The target is Ribonuclease P/MRP protein subunit POP5, from Fungi incertae sedis.

Target sequence: MVRFKNRYILFEILFEETNGSKATHLQPTHPFDTPLNTRTLQNLFKEQIVLNFGDYGQGCLGSSLQVKYFSPYTNIGIARVARDHYHTLWATLTFITSIEKQDCLFRVIHLGGTIKSCQQAAIKYDRELLLKLQQILSKRKDKQPDIPELIVKSRRDIMALET

Starting minibinder: DKKKEKKDKKEVKRKFKNISEFLKDVAKEQFKENKRILLKLYKEMKKEYKKGDKKFRKYMKKQLKKLKKRIKKVMKILQ

Structure prediction before any mutation:
């Protein structure tokens, strides 16, 4: 039985100071004119692949290209791409330096051959990021989001991707 | 009220400075991987360039120029 070969990219979006101090690392990113989610990011990636690679990027635009997961709280996501075109998607992410006029940088955290590999990496990284955020916020003695609840929720949402 | 607001602004300013340094560190760590990926993609496109006829080679030459320009722009931002 011949199977399509895919790669899964765990990525993080890092925003610059100019998008508002309260939105960069204290809280999930809100607001955009169009909220970031799997659909908007998938459309963005497809548009950027065409912009950067034209016809050469054609193989990357097939049904294999899908954003499987995105957290507005940590700005991490998981994208699926055909194995033979993961370099094209990775390069495209590197070329994205703004979203809706907000300066940003895409960071590739993990490249996996299975969704399970990326799920494991995403749960670990999301937890580490949320715990780091909790530590920063505790120093301010201001209102804090329920970080343990966010960790449980993100783990549940990430694990559901296999089904 | 004004004292709390001034303290909050100062703390936010400090965090932005730290995040900026954090992004520099992330960019430096990502630079080697990003460079490797971009160079590999460039070599693959150049390989396809050699396989094509004259019309395809003209098209690919334009695409390689665009890619080289974008790589240079990204390298400036990461510096």

Every structure and every change in binding here comes from computation, not measurement.

Problem: Binder Asn34, in helix 2, hydrogen-bonds to target Trp90 and touches Thr94. Binder Tyr59, in helix 3, rests on target Asp55 and bonds to its backbone. What does N34D/Y59E do?

Solution: Predicted binding is stronger, and this becomes the current lead. Asp34 keeps the same contacts, while Glu59 loses the bond and sits near Asp55's like charge. The binder resettles, adding contacts from its Glu33, Gln63 and Lys66 to target Trp90, Phe53 and the Leu51 backbone, respectively. These may explain the gain, but neither swap can be credited alone.

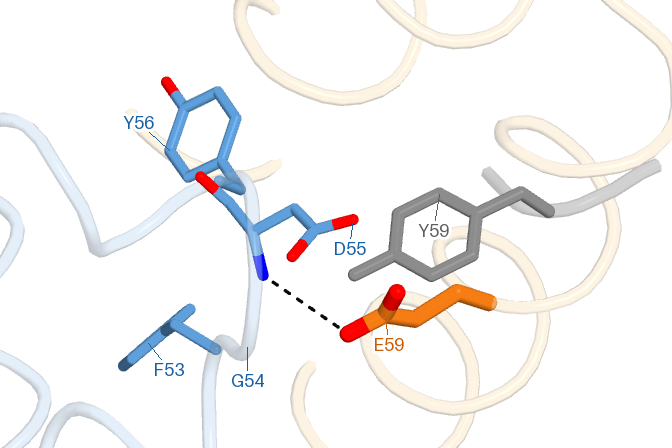
Y59E near target Phe53, Asp55 and Tyr56, with the old side chain gray, the new one orange and target residues blue. Only one of the repeated predictions is pictured each time, with dashes for its possible hydrogen bonds; the text follows the consensus of the predictions, so the two can differ.

Problem: Binder Asn18, in helix 1, lies against target Glu16. How does N18R fare?

Solution: The swap is predicted to be harmless, with no gain, and is not kept. Arg18 forms a salt bridge with target Asp103, which perhaps only makes up for the lost Glu16 contact.

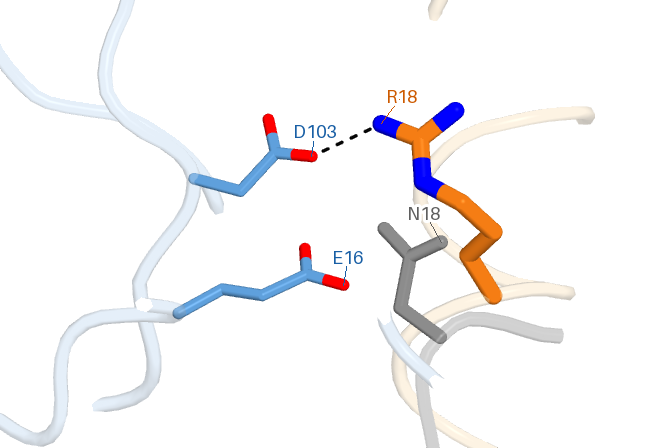
N18R with target Glu16 and Asp103.

Problem: Binder Lys4, in helix 1, has no steady partner on the target. Does K4Y matter?

Solution: Predicted binding is about the same, so Lys4 stays. Tyrosine finds no partner either, probably because the position is too far away.

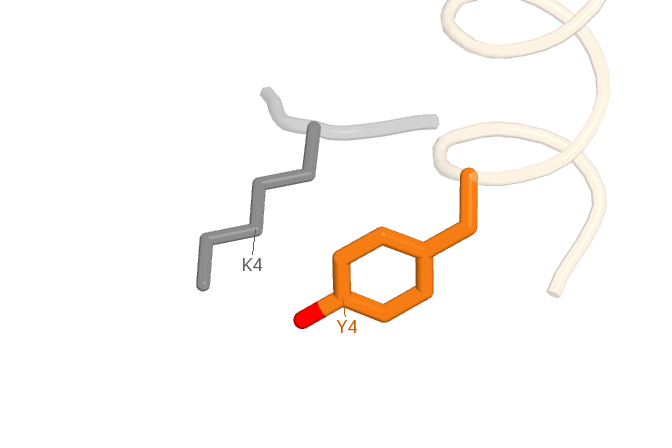
K4Y, with no target residue close enough to draw.

Problem: In the current lead, Glu11 of helix 1 makes no lasting target contact. What follows from E11D?

Solution: The modelled interface is essentially unchanged, and the swap is dropped. Aspartate offers the same charge on a shorter side chain and is likewise unengaged.

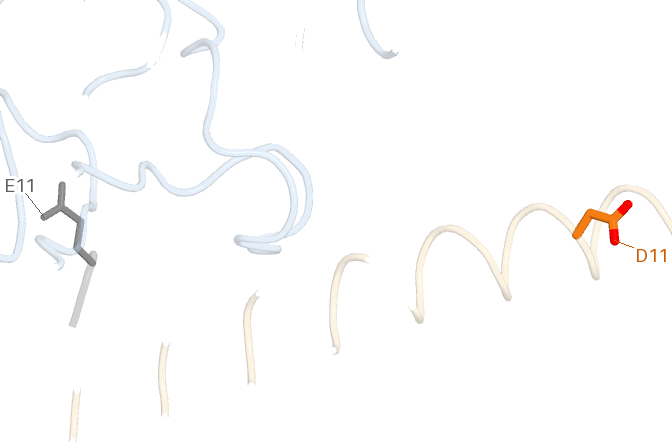
E11D, with no target residue in range.

Problem: Binder Leu41, in helix 2, nestles among target Phe53, Tyr56, His87 and Thr88. What happens with L41N?

Solution: Predicted binding is far weaker, so Leu41 remains. The binder can no longer be placed reliably. A polar amide is likely a poor substitute for leucine on this largely aromatic patch, since burial costs it its bonds to water.

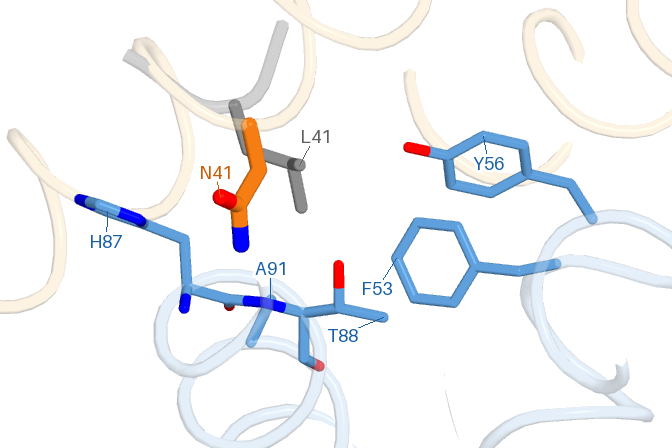
L41N among target Phe53, Tyr56, His87 and Thr88.

Problem: K4E reverses the charge of the binder's unengaged Lys4. What is the effect?

Solution: This step is predicted to be harmless but is not adopted. Although the binder moves, Glu4 gains no steady contact, again suggesting a position outside the interface.

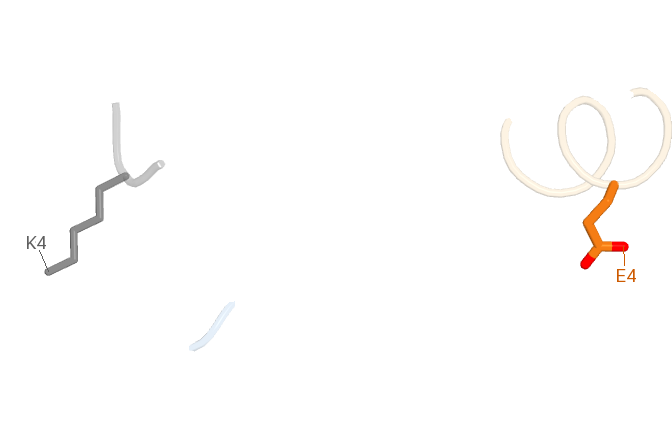
K4E, with no target residue near enough to show.

Problem: Binder Arg70, in helix 3, hydrogen-bonds to the backbone of target Thr94 and leans on Phe95. How does R70A compare?

Solution: It is a poorer predicted binder and is set aside. Ala70 still touches Phe95, but the binder repositions and the hydrogen bond is gone. That bond, which a methyl group cannot supply, probably helps secure helix 3.

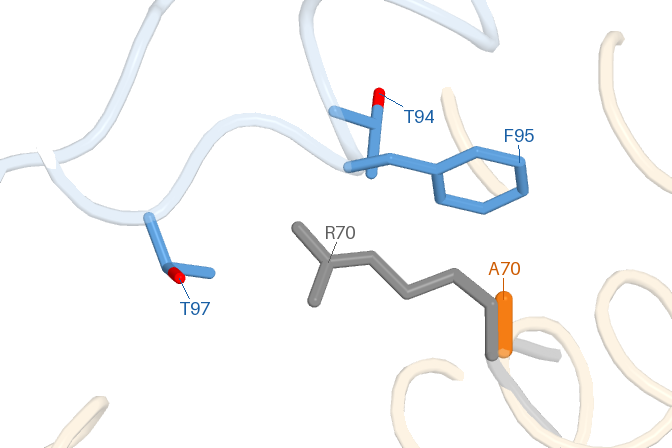
R70A beside target Thr94 and Phe95.

Problem: Binder Leu23, in the loop between helices 1 and 2, just grazes target Leu14. What does L23Y bring?

Solution: The modelled interface improves, and Tyr23 joins the current lead. The binder's placement changes, yet tyrosine also only grazes Leu14, so the contacts do not explain the gain.

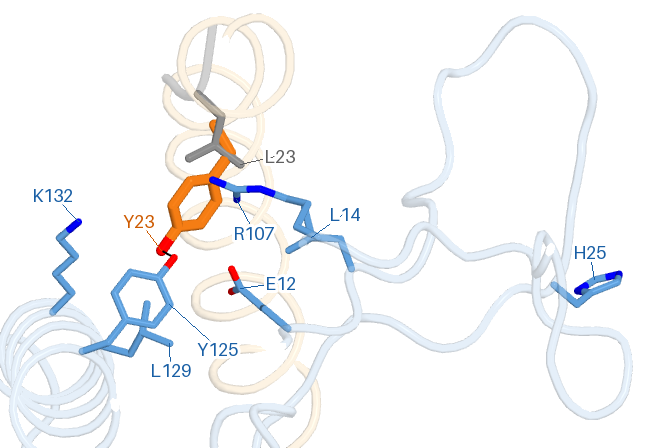
L23Y with target Glu12, Leu14 and Arg107.

Problem: Binder Glu33, in helix 2, touches target Trp90, and binder Gln63, in helix 3, touches target Phe53. What comes of E33D/Q63F?

Solution: The pair is predicted to be very harmful and is discarded. Both residues keep their partners, though the binder sits differently. A shorter acid or a bulky ring might force a worse fit, but the contacts do not reveal which.

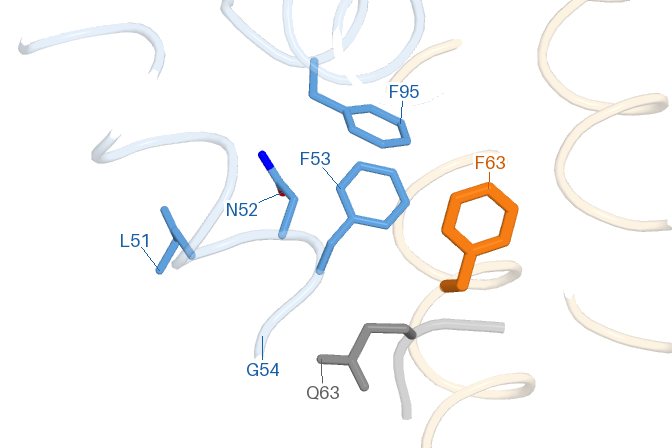
Q63F near target Asn52, Phe53 and Phe95.

Problem: Binder Gln30, in helix 2, lies along target Arg107 and hydrogen-bonds to the Val108 backbone. What about Q30Y?

Solution: The modelled interface deteriorates sharply, so Gln30 is retained. No dependable binding position emerges. A slim amide suits the backbone of a target strand, whereas a rigid ring probably crowds it and cannot make the same bond.

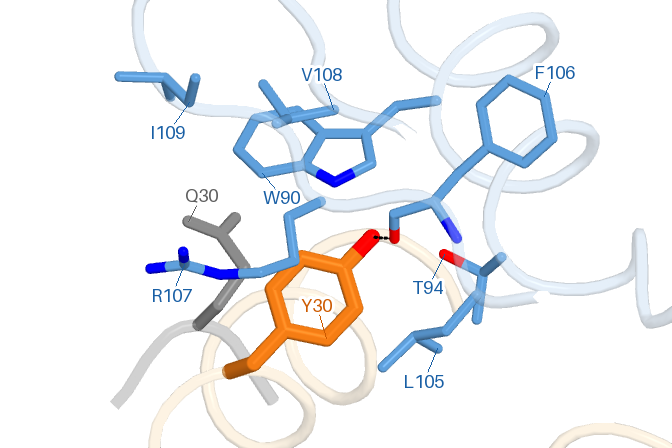
Q30Y near target Trp90, Arg107 and Val108.

Problem: In binder helix 2, Ala27 brushes target Arg107, Asp34 engages target Trp90 and Thr94, and Leu41 meets target Phe53, Tyr56 and His87. How does A27E/D34W/L41F perform?

Solution: This is a much poorer predicted binder and goes no further. Its placement on the target is uncertain. Each swap adds bulk to the binding face, so crowding is plausible, though no single one can be blamed.

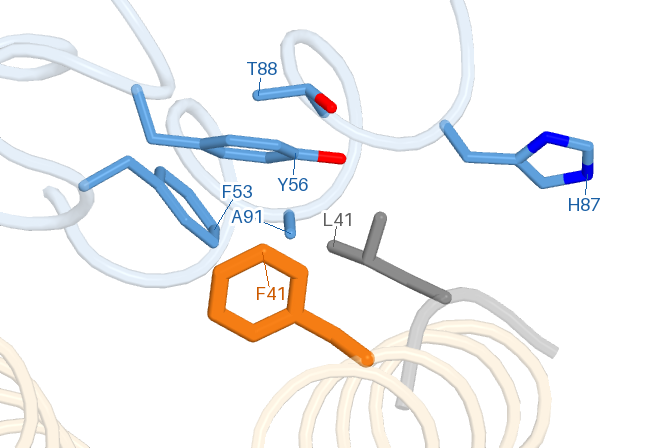
L41F among target Phe53, Tyr56 and His87.

Problem: Binder Arg70 still bonds to the target's Thr94 backbone and touches Phe95. What does R70Q do?

Solution: The swap is predicted to be helpful and is carried forward. Gln70 preserves those contacts and adds a hydrogen bond to the Thr94 side chain. Together with the alanine result, this suggests that hydrogen bonding matters here more than positive charge.

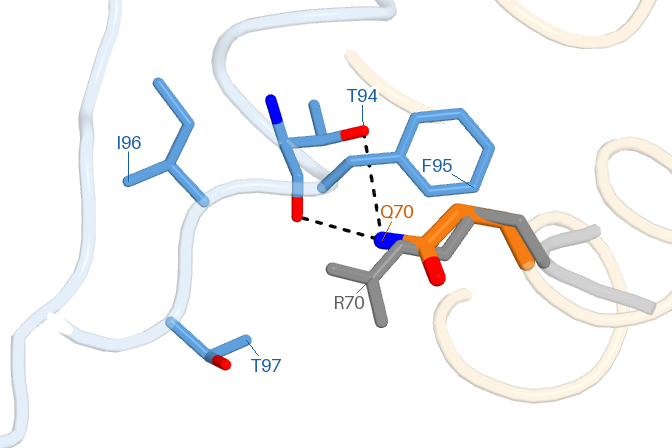
R70Q beside target Thr94 and Phe95.

Problem: Binder Lys15, in helix 1, has no steady partner. Binder Leu38, in helix 2, touches target Ala91, and binder Lys66, in helix 3, rests on and bonds to target Asn52. What results from K15R/L38M/K66R?

Solution: Predicted binding holds level, and the current lead stands. Arg15 reaches target Thr97 and binder Leu41 picks up target Thr88, while Met38 and Arg66 keep the old contacts. These conservative swaps seem to preserve the existing chemistry.

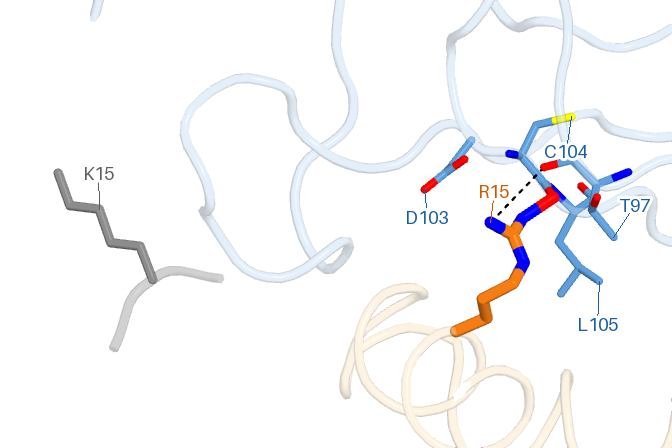
K15R near target Thr97, Asp103 and Leu105.

Problem: Binder Asp34 bonds to target Trp90 and touches Thr94, while Glu44, also in binder helix 2, skims target Tyr56. What is the outcome of D34I/E44I?

Solution: Predicted binding is much weaker, and both swaps are dropped. Ile34 touches the same partners without the hydrogen bond, and Ile44 meets target His87. The binder moves, parting its Phe31 from target Leu105 and its Glu48 from target Tyr56, and its Gln70 loses the Thr94 backbone bond. Lost polar anchoring may be responsible, but the swaps are not tested separately.

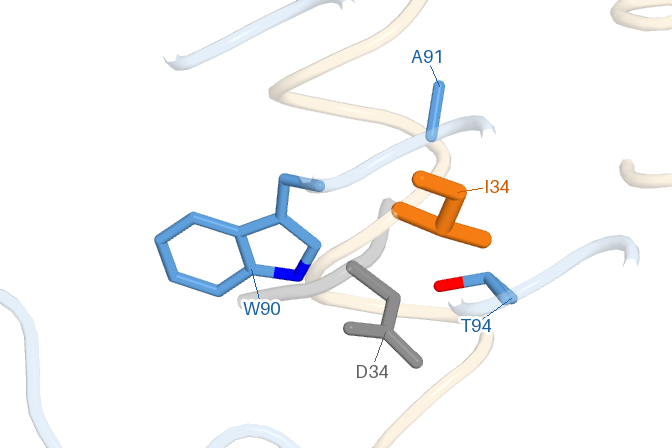
D34I with target Trp90, Ala91 and Thr94.

Problem: Binder Leu38 touches target Ala91, binder Glu44 skims target Tyr56, and binder Leu67, in helix 3, brushes target Phe95. Where does L38V/E44D/L67Q lead?

Solution: The modelled interface deteriorates badly, and the set is rejected. Val38 adds target Thr94 and Phe95, Gln67 lies against target Phe53 and Phe95, and Asp44 still skims Tyr56. However, binder Gln70 stops hydrogen-bonding to Thr94. That loss, or a polar amide among aromatic rings, may outweigh the extra contact.

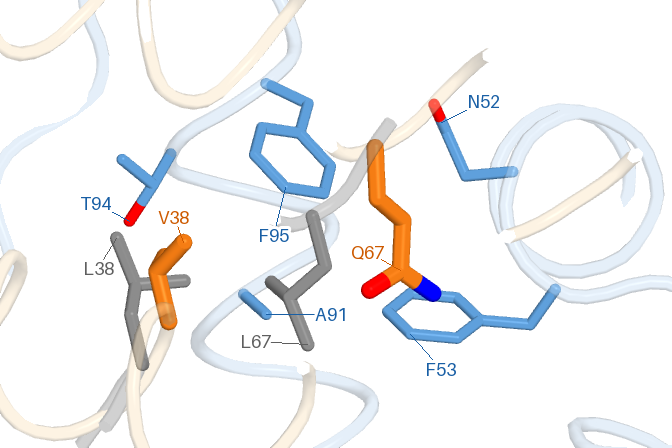
L38V and L67Q near target Phe53, Ala91, Thr94 and Phe95.

Problem: Binder Lys66 touches and hydrogen-bonds to target Asn52. What does K66R do alone?

Solution: It is predicted to be harmless, without benefit, so lysine stays. Arg66 touches Asn52 and target Phe95 but lacks the bond, apparently an even trade.

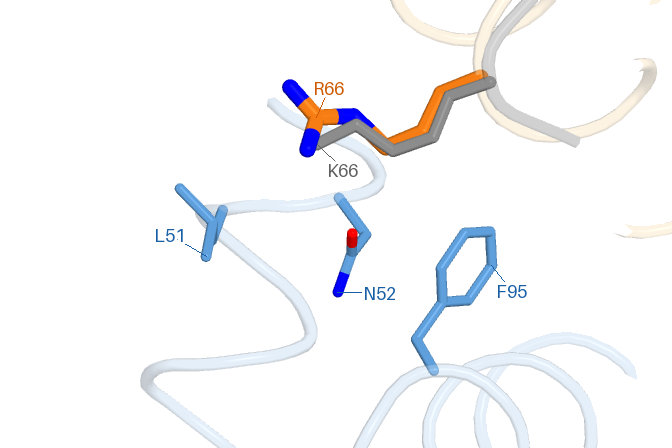
K66R with target Leu51, Asn52 and Phe95.

Problem: Binder Ile19, in helix 1, has no consistent target contact. Does I19M change anything?

Solution: Predicted binding is much as before, and Ile19 remains. Methionine only brushes target Leu105, probably too lightly to count.

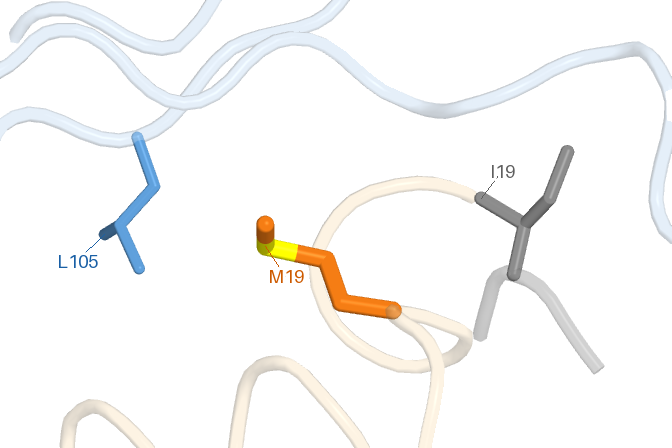
I19M beside target Leu105.

Problem: Binder Lys15 lacks a steady partner, binder Lys40 in helix 2 rests on target His87, and binder Gln63 touches target Phe53. How does K15R/K40E/Q63P turn out?

Solution: It is a better predicted binder and becomes the current lead. Glu40 hydrogen-bonds to His87, Pro63 keeps the Phe53 contact, and Arg15 grazes target Thr94, Ile96, Thr97 and Leu105, while binder Glu48 leaves target Tyr56. The new bond may help, but no swap is isolated, and proline usually strains a helix.

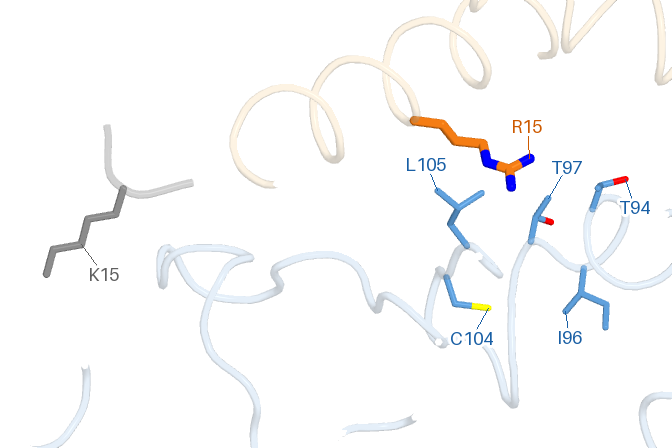
K15R near target Thr94, Ile96, Thr97 and Leu105.

The best design overall carries K15R/L23Y/N34D/K40E/Y59E/Q63P/R70Q. Its predicted binding is far stronger than the starting design's, and its interface is modelled with confidence.

Final sequence: DKKKEKKDKKEVKRRFKNISEFYKDVAKEQFKEDKRILLELYKEMKKEYKKGDKKFRKEMKKPLKKLKKQIKKVMKILQ

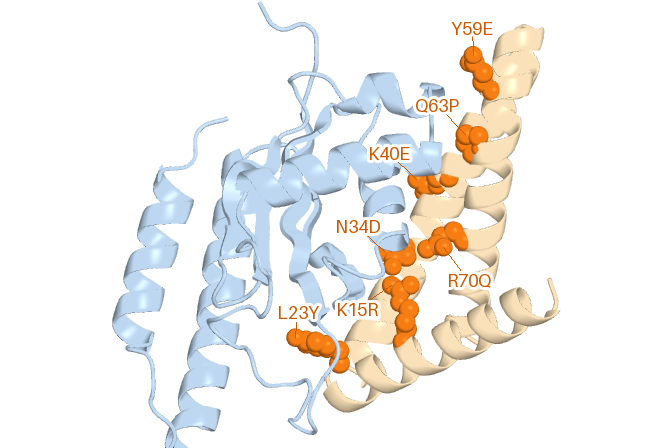
The final complex, with the target pale blue, the binder pale orange and side chains that differ from the start as orange spheres.

The predictions favor a nonpolar center, with binder Leu41, Met45, Met60 and Pro63 covering the target's Phe53 and Tyr56 patch, and binder Ile37 and Leu38 against target Trp90 and Ala91. Leucine at 41 has the clearest support.

Around this center they favor well-fitted polar groups on the binder: Gln30 by target Arg107, Asp34 bonding to target Trp90, Glu40 to target His87 and Gln70 to target Thr94. They also favor binder Tyr23, which in the final model bonds to target Glu12 and rests on Leu14. The binder's positions 4, 11, 18 and 19 tolerate the swaps tried, and 66 accepts lysine or arginine.

The predictions argue against asparagine at binder position 41, tyrosine at 30 and alanine at 70. Less certainly, because these come in combinations, they discourage large nonpolar residues at 34, phenylalanine at 41 or 63, and glutamine at 67. Extra contact appears to be a poor exchange for the hydrogen bonds to target Trp90 and Thr94.